# Editing an antibody against an aphid chromo domain protein

The target was a chromo domain-containing protein from Macrosiphum euphorbiae.

Target sequence: MSVRENDNTTTPNSETKIMEEILGVTKFDENLTFLVKWANIEEPQIILAEQLNLLYPQKVIKYYEARLRFD

Starting antibody Fv, with heavy (HC) and light (LC) chains each numbered sequentially: VH: EVQLVESGAEVKKPGASVKVSCKASGYNFLDSVMTWVRQAPGQGLEWMGWIAADIGFTNYAQRLQGRVTMTTDTSTSTAYMELRSLRSDDTAVYYCARVRLNRNLGQNFYFDPWGQGTLVTVSS VL: DIQMTQSPSSLSASVGDRVTITCRASQSIGYILNWYQQKPGKAPKLLISAATSLQSGVPSRFSGSGSGTDFTLTISSLQPDDFATYYCQQGSLYNITFGQGTKLEIK

In silico complex, binder last:
Amino acid sequence: MSVRENDNTTTPNSETKIMEEILGVTKFDENLTFLVKWANIEEPQIILAEQLNLLYPQKVIKYYEARLRFD
Amino acid sequence: EVQLVESGAEVKKPGASVKVSCKASGYNFLDSVMTWVRQAPGQGLEWMGWIAADIGFTNYAQRLQGRVTMTTDTSTSTAYMELRSLRSDDTAVYYCARVRLNRNLGQNFYFDPWGQGTLVTVSS
Amino acid sequence: DIQMTQSPSSLSASVGDRVTITCRASQSIGYILNWYQQKPGKAPKLLISAATSLQSGVPSRFSGSGSGTDFTLTISSLQPDDFATYYCQQGSLYNITFGQGTKLEIK
């Protein structure tokens, strides 16, 4: 139950949180994690990238696209 | 071995600020999150906030918002917690702790290890 | 915010006793609960993570159980080194919170 119990092989709840913004990405104990602001939740939450990639792929893609650099 | 060593005890007057340091060793500081927890004499543990070392993002406990600032110096593997506008009820031992992430059974955030604690006394 | 309520607030026990401390969350937190031991003048020490996982170096007389809202720390046969204050901590949601503590004293 990371910020929710949405981490198992089943979908325990059909409700989907509305993401306002990905605030950042960082490594945390050898895991890639996102810092995410959810609608109607005051505090940002740390979410494993493997979960966010699965649940909100278009948001993750847009986040990375906005930060691509071409040298 | 992983170690967190905090700065020494401080005595402050009401209205002043205090900045406690926490020097980390034995792990990759940049890939880490540090939390601060305080404990008033004879009381329980109160979470103050955390900082992600690499990107500098912070999350502060609501009742401390506006008075606390957490920073890191990645070149020295040191975390800092500054508390401003001190009051007598800010007298406490201030701990830093490494936040750990365990993915088994979901995301579980726990604190291991802890620094030795820094006593901050606020007296008029 | 998720409130964590420990009971009892304090208890007295003798060496050899079986001791049970409970922690209740105001809403379900799955297994995302941690237990700490703190002795006077010392930093807290992690005993159990994720409700049931005993940390390396922690004696096997300590065990954790529960899920959802109700969690238990058990010491199967109390030893002199176990007299301390115990805290639960929820580790999954918007603000990190601790229980108010349970002081275990020698009878």
């Amino acid at each position: 139950m990371s910020v929710r119990e949405n981490d198992n092989t089943t979908t325990p709840n059909s409700e989907t949180k509305i993401m306002e913004e990905i605030l950042g990405v960082t490594k945390f104990d050898e895991n890639l994690t996102f810092l995410v602001k959810w609608a109607n939740i005051e505090e940002p939450q740390i979410i494993l990238a493997e979960q966010l990639n699965l649940l909100y792929p278009q948001k993750v893609i847009k986040y990375y696209e906005a930060r691509l650099r071409f040298d | 071995e992983v170690q967190l060593v905090e700065s020494g005890a401080e005595v402050k007057k009401p209205g002043a600020s205090v900045k406690v340091s926490c020097k980390a060793s034995g792990y990759n500081f940049l890939d880490s999150v540090m939390t601060w927890v305080r404990q008033a004499p004879g009381q329980g543990l109160e979470w103050m906030g955390w900082i992600a070392a690499d990107i500098g993002f912070t999350n502060y406990a609501q009742r401390l918002q506006g008075r606390v600032t957490m920073t890191t110096d990645t070149s020295t593997s040191t975390a800092y917690m500054e508390l401003r506008s001190l009051r007598s009820d800010d007298t406490a031992v201030y701990y830093c702790a490494r936040v750990r992430l365990n993915r088994n059974l979901g995301q579980n955030f726990y604190f291991d290890p802890w620094g030795q604690g820094t006593l901050v006394t606020v007296s008029s | 915010d998720i409130q964590m309520t420990q009971s009892p607030s304090s208890l007295s026990a003798s060496v050899g006793d079986r001791v049970t401390i409970t922690c209740r969350a105001s809403q379900s937190i799955g297994y995302i609960l941690n237990w700490y031991q703190q002795k006077p003048g010392k930093a807290p020490k992690l005993l159990i993570s994720a409700a049931t996982s005993l940390q390396s170096g922690v004696p096997s007389r300590f065990s954790g159980s529960g899920s959802g809202t109700d969690f238990t720390l058990t010491i199967s046969s109390l030893q002199p080194d176990d007299f301390a204050t115990y805290y639960c901590q929820q580790g999954s949601l918007y603000n990190i919170t601790f229980g108010q503590g349970t002081k275990l004293e020698i009878k």

Every structure and every shift in binding here came from computation, not experiment.

## Variant 1

HC R98->N / HC G106->K / LC G30->T underperformed the starting design in silico. No reliable pose emerged. HC R98, in CDR-H3, had formed a salt bridge with target D29, while neither glycine had made steady contact. Losing that charge pair may have mattered, but so might stiffening the loops.

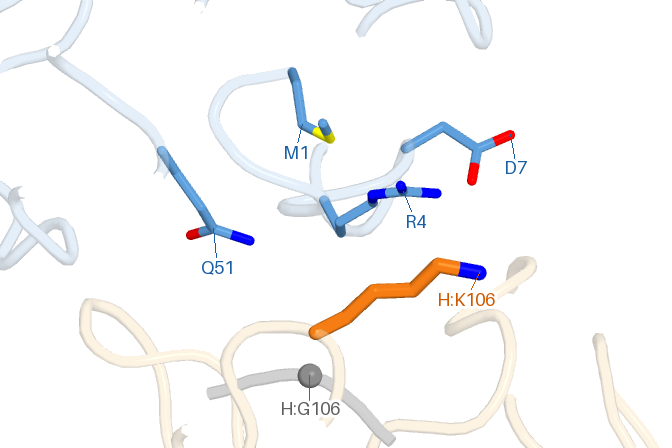
HC G106->K with target R4, D7 and Q51, showing the old side chain in gray, the new in orange and the target in blue. The close-ups each come from a single predicted structure, whose polar contacts are dashed; some don't hold up in repeat predictions, and the text doesn't count them.

## Variant 2

HC R103->K / LC Y94->M / LC N95->P outperformed the starting design in silico and became the incumbent. The pose shifted, and CDR-L3 engaged differently: LC M94 made a backbone hydrogen bond to target Q45, LC L93 packed against that same residue, and LC P95 took over from the old tyrosine against target E43. Proline may have steadied the loop. HC K103 lost arginine's contact with target N31 but kept the salt bridge to E50.

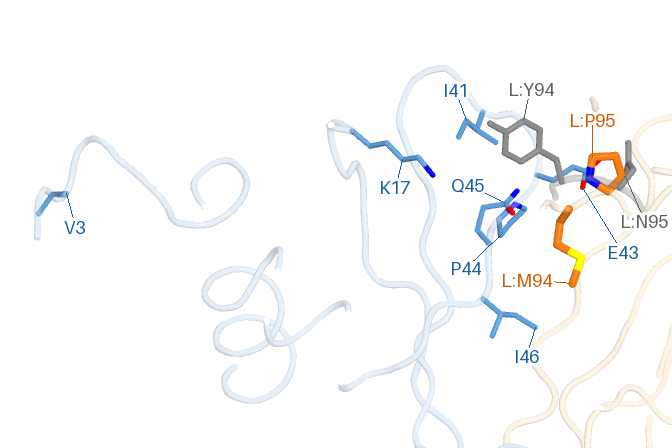
LC Y94->M / LC N95->P with target E43, P44, Q45 and I46.

## Variant 3

HC F57->Y / HC N104->K / LC L93->S underperformed the incumbent in silico. In CDR-H2, the tyrosine traded target L23 for P44, and HC W50 lost target L35. The small LC S93 no longer reached target Q45, and HC position 104 stayed uninvolved. Thinner packing was a plausible cause.

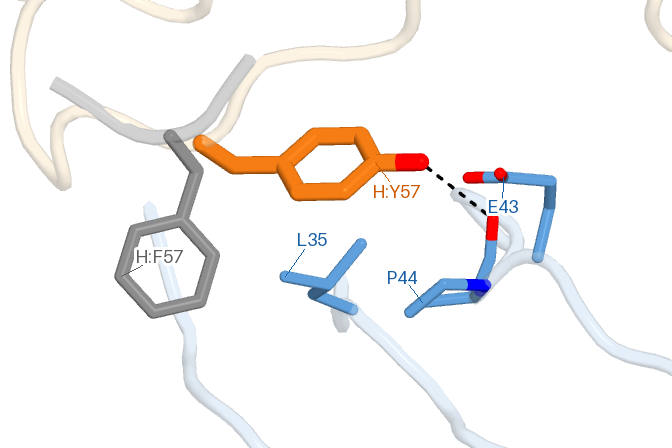
HC F57->Y with target L35, E43 and P44, the old binder overlaid on the new pose.

## Variant 4

With HC V33->I / HC F57->D / HC R100->K, the design underperformed badly in silico and had no trustworthy pose. HC V33 had rested on target F28, and HC R100 had paired with target D29. Those edits were conservative, so suspicion fell on putting a charge where HC F57 had covered target L23 and L35.

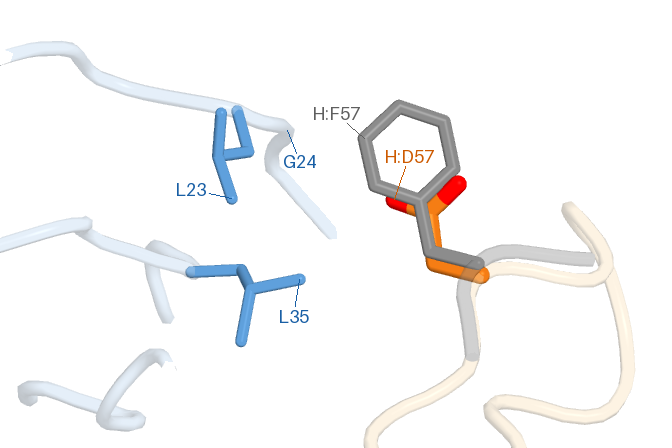
HC F57->D with target L23, G24 and L35.

## Variant 5

HC A52->V / HC N59->L / HC L101->E also underperformed heavily in silico. Its placement was uncertain. HC A52 had grazed target T26, and HC N59 had lain against target P44. HC L101 had packed on target F28, N31 and L48, with a backbone hydrogen bond to D29. A glutamate there, between greasy side chains and near an acid, seemed the likeliest culprit.

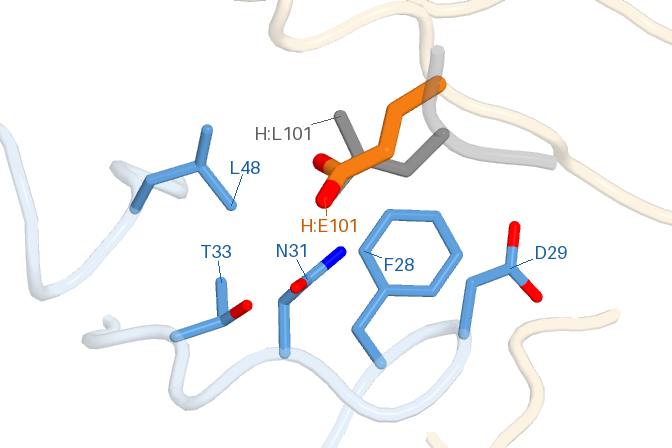
HC L101->E with target F28, D29, N31 and L48.

## Variant 6

The single edit HC A52->I outperformed the incumbent in silico and was carried forward. Where alanine had only brushed target T26, isoleucine packed against T26, L35 and I46, apparently filling spare room over the target's strands. Nearby, HC D54 gained a hydrogen bond to target T26. The gain came although HC W50 lost target L35 and LC D1 approached the like-charged target E43.

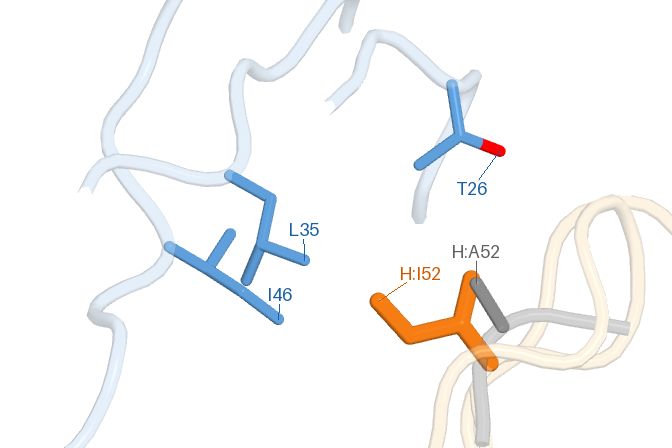
HC A52->I with target T26, L35 and I46.

## Variant 7

HC D54->T / HC F57->L / HC F109->D fell far short in silico, underperforming the incumbent. No dependable pose remained. The edits replaced the hydrogen-bond partner of target T26, the ring over target L23 and L35, and the CDR-H3 ring over target F28 and I46. Burying an aspartate at that last site would be expected to cost dearly.

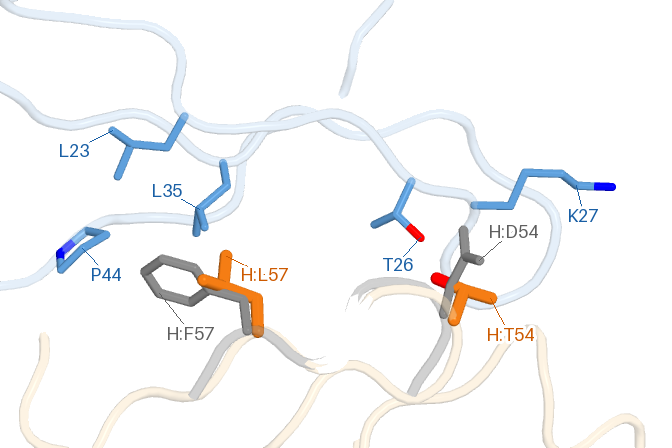
HC F57->L / HC D54->T with target L23, T26 and L35, the variant overlaid on the earlier pose.

## Variant 8

HC D31->W / HC W50->M / HC I55->M / HC Q107->I underperformed by a wide margin in silico. HC W31 gave up a salt bridge to target K27, and HC M50 scarcely reached target I46. HC I107 lacked the amide that had hydrogen-bonded to the backbone of target I46 and L48. HC M55 packed more broadly, but HC I52 lost target T26 and L35. Added grease seemingly could not offset these losses.

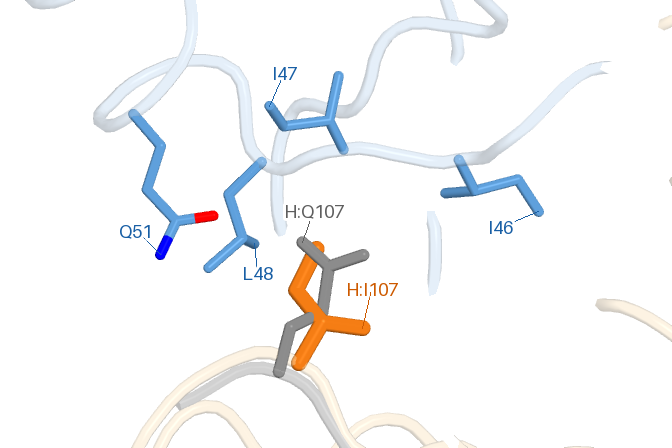
HC Q107->I with target I46, I47 and L48.

## Variant 9

In CDR-L3, LC L93->S / LC M94->F / LC P95->N underperformed in silico. The serine lost target I41 and Q45, the phenylalanine moved onto I46 without the backbone bond to Q45, and the asparagine only skimmed E43. The loop appeared to have loosened its hold.

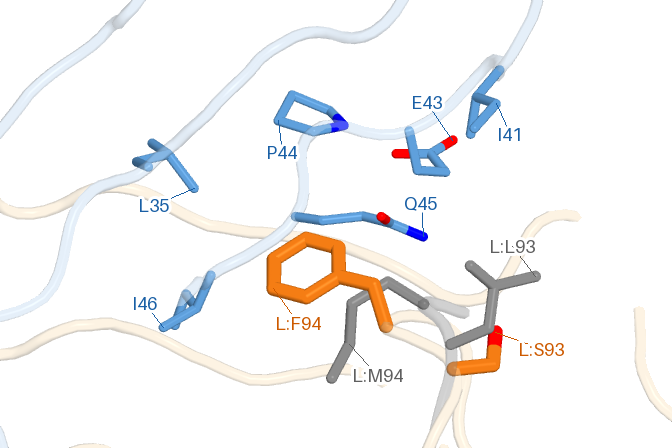
LC M94->F / LC L93->S with target I41, Q45 and I46.

## Variant 10

HC D31->M / HC L101->R / LC M94->D underperformed severely in silico. The complex could not be placed with confidence. The edits removed the acid paired with target K27 and charged the side chains that had packed on target F28 and Q45. Either charge at HC position 101 had now accompanied a large drop, suggesting a need for a nonpolar residue.

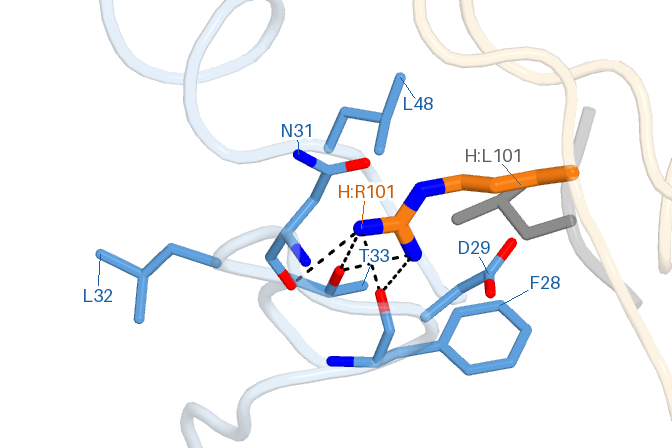
HC L101->R with target F28, D29, N31 and L48.

## Variant 11

In silico, HC K103->H / HC Q107->L / LC M94->Q greatly underperformed the incumbent. The histidine kept a hydrogen bond to target N31 but lost the salt bridge to E50. The leucine could not bond to the backbone of target I46 and L48, and LC Q94 lost the backbone bond to target Q45. Several likely anchors had gone at once.

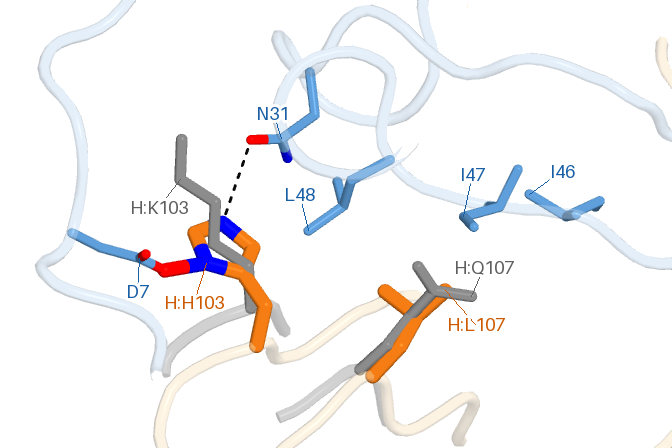
HC K103->H / HC Q107->L with target N31, I46 and L48, the old binder overlaid on the new pose.

## Variant 12

HC D31->I / HC F109->W / LC P95->G likewise underperformed sharply in silico, leaving no credible pose. Isoleucine could not pair with target K27, tryptophan may have crowded target F28 and I46, and glycine may have slackened the loop beside target E43. Their effects could not be separated.

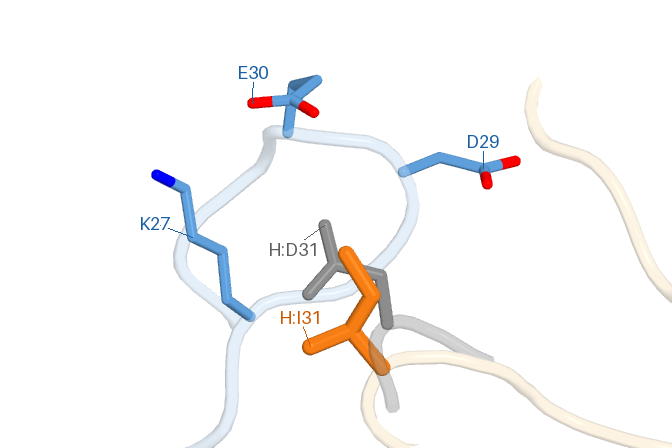
HC D31->I with target K27, D29 and E30.

## Variant 13

HC W50->F / HC I55->L / HC L105->R outperformed the incumbent in silico and replaced it. The smaller ring of HC F50 still covered target I46. HC L55 settled onto target G24 and T26, where isoleucine had made only glancing contact, and HC D54 also packed against target T26. HC R105 made no steady contact, so a snugger CDR-H2 was the readiest explanation.

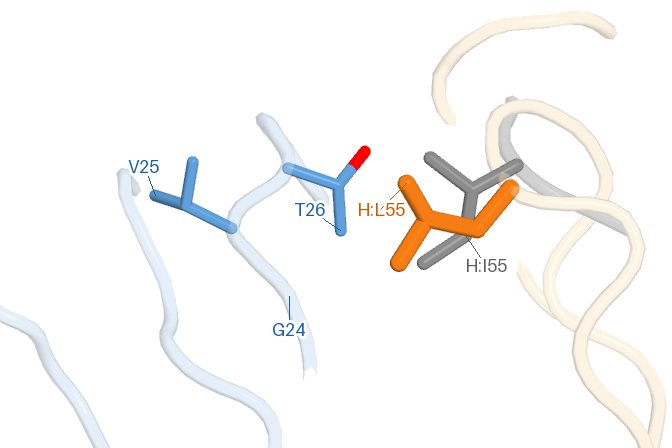
HC I55->L with target G24, V25 and T26.

## Variant 14

HC D31->H / HC A53->P / HC V99->I / HC N102->S outperformed in silico, and all four edits were kept. In CDR-H1, HC H31 preserved the packing on target K27 and the backbone bond to D29. HC I99 stayed on target F28, while HC P53 and HC S102 made no steady contact. HC L55 gained target L35 as HC I52 lost target T26. These modest changes did not clearly explain the gain.

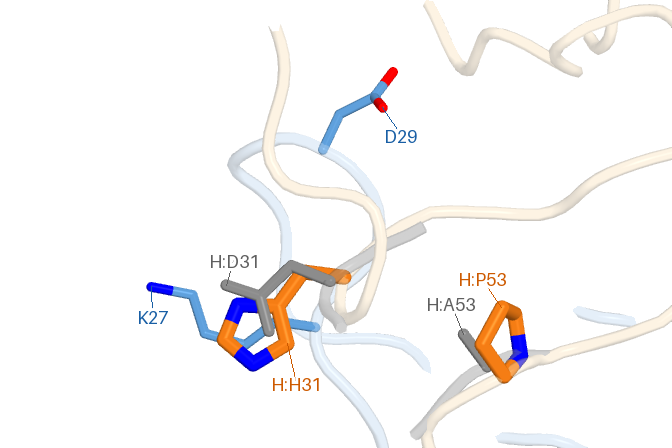
HC D31->H / HC A53->P with target K27 and D29.

## Variant 15

HC V33->I / HC F57->Y / LC L93->S underperformed the new incumbent in silico. Both HC replacements kept their partners, this time including target L23. However, HC I52 lost target I46, and LC S93 and LC M94 no longer packed well on target Q45. That probably outweighed a new hydrogen bond from HC N59 to target E43.

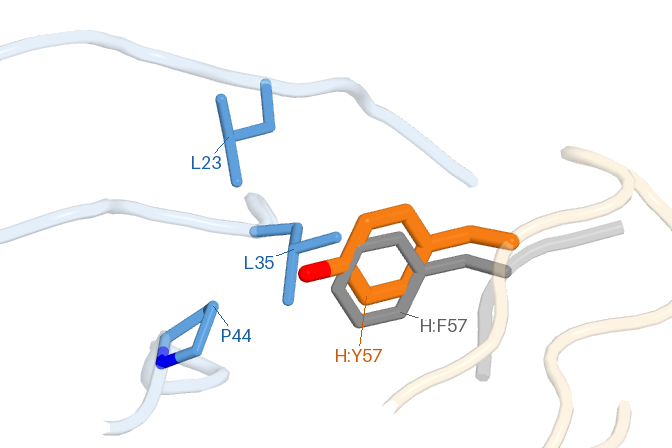
HC F57->Y with target L23, L35 and P44.

## Variant 16

The combination HC F57->Y / LC I32->L / LC P95->N underperformed in silico. The tyrosine lost target L23, HC F50 lost target I46, and LC N95 only grazed target E43 and Q45. LC position 32 made no steady contact before or after. Again, HC N59 bonding to target E43 did not appear to make up for lost packing.

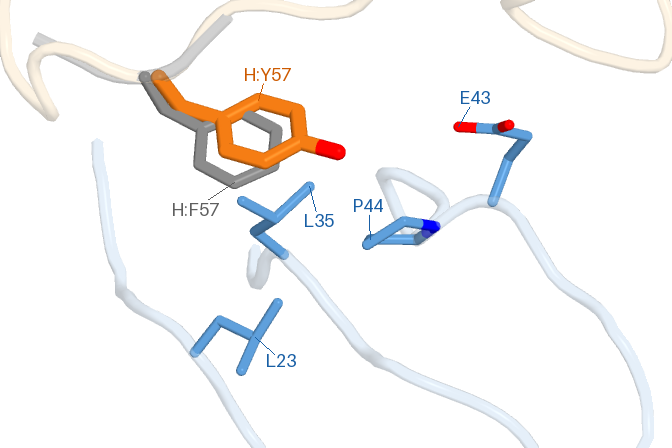
HC F57->Y with target L23, L35, E43 and P44.

## Variant 17

HC H31->D / HC F50->W / LC P95->N, which restored three starting residues, underperformed the incumbent dramatically in silico. HC D31 did not pack on target K27, and HC W50 lay on target P44 instead of I46. LC N95 lost steady contact, and LC L93 left target Q45 as LC M94 lost its backbone bond there. Residues that had served earlier may no longer have suited their edited surroundings.

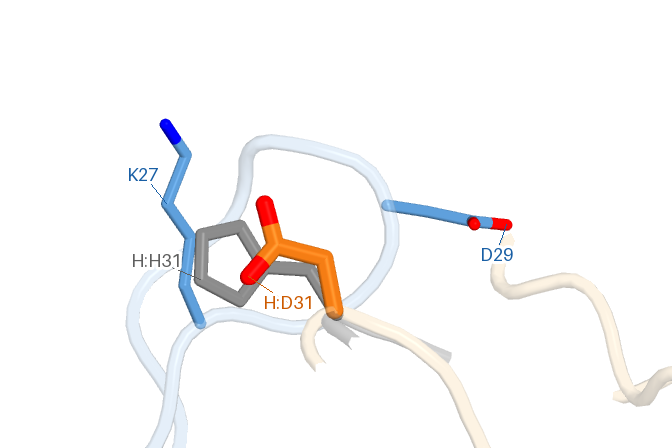
HC H31->D with target K27 and D29.

## What the predictions favored

Variant 14 was the best design, combining its edits with those of variants 2, 6 and 13. It far outperformed the start in silico, with a confidently modelled interface.

Final sequence: VH: EVQLVESGAEVKKPGASVKVSCKASGYNFLHSVMTWVRQAPGQGLEWMGFIIPDLGFTNYAQRLQGRVTMTTDTSTSTAYMELRSLRSDDTAVYYCARIRLSKNRGQNFYFDPWGQGTLVTVSS VL: DIQMTQSPSSLSASVGDRVTITCRASQSIGYILNWYQQKPGKAPKLLISAATSLQSGVPSRFSGSGSGTDFTLTISSLQPDDFATYYCQQGSLMPITFGQGTKLEIK

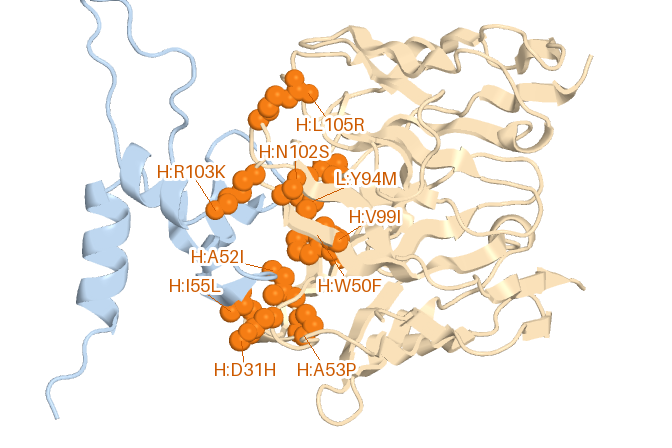
The final complex, with the target in pale blue, the binder in pale orange and side chains changed from the start as orange spheres.

So what did this target want? Above all, the predictions favored well-fitted nonpolar side chains over its strands. HC F50, I52, L55 and F57 covered the patch around target L23, T26, L35 and I46, while HC V33, I99, L101 and F109 gathered around target F28. Only the isoleucine at HC position 52 was tested alone, so the other preferences remained inferences.

Around that core, the predictions favored specific polar partners: positive HC R100 and K103 for target D29 and E50, HC D54 for target T26, and the amide of HC Q107 for the backbone of target I46 and L48. HC position 31 bonded to target D29 through its backbone and did not need to be acidic. LC L93, M94 and P95 supplied packing and a backbone bond along target E43 to Q45.

The edits to avoid, judging from the disfavored combinations, were charges at HC positions 57, 101 or 109, tyrosine at HC 57, aliphatic replacements for HC Q107, serine at LC 93, and loss of the methionine or proline at LC 94 and 95.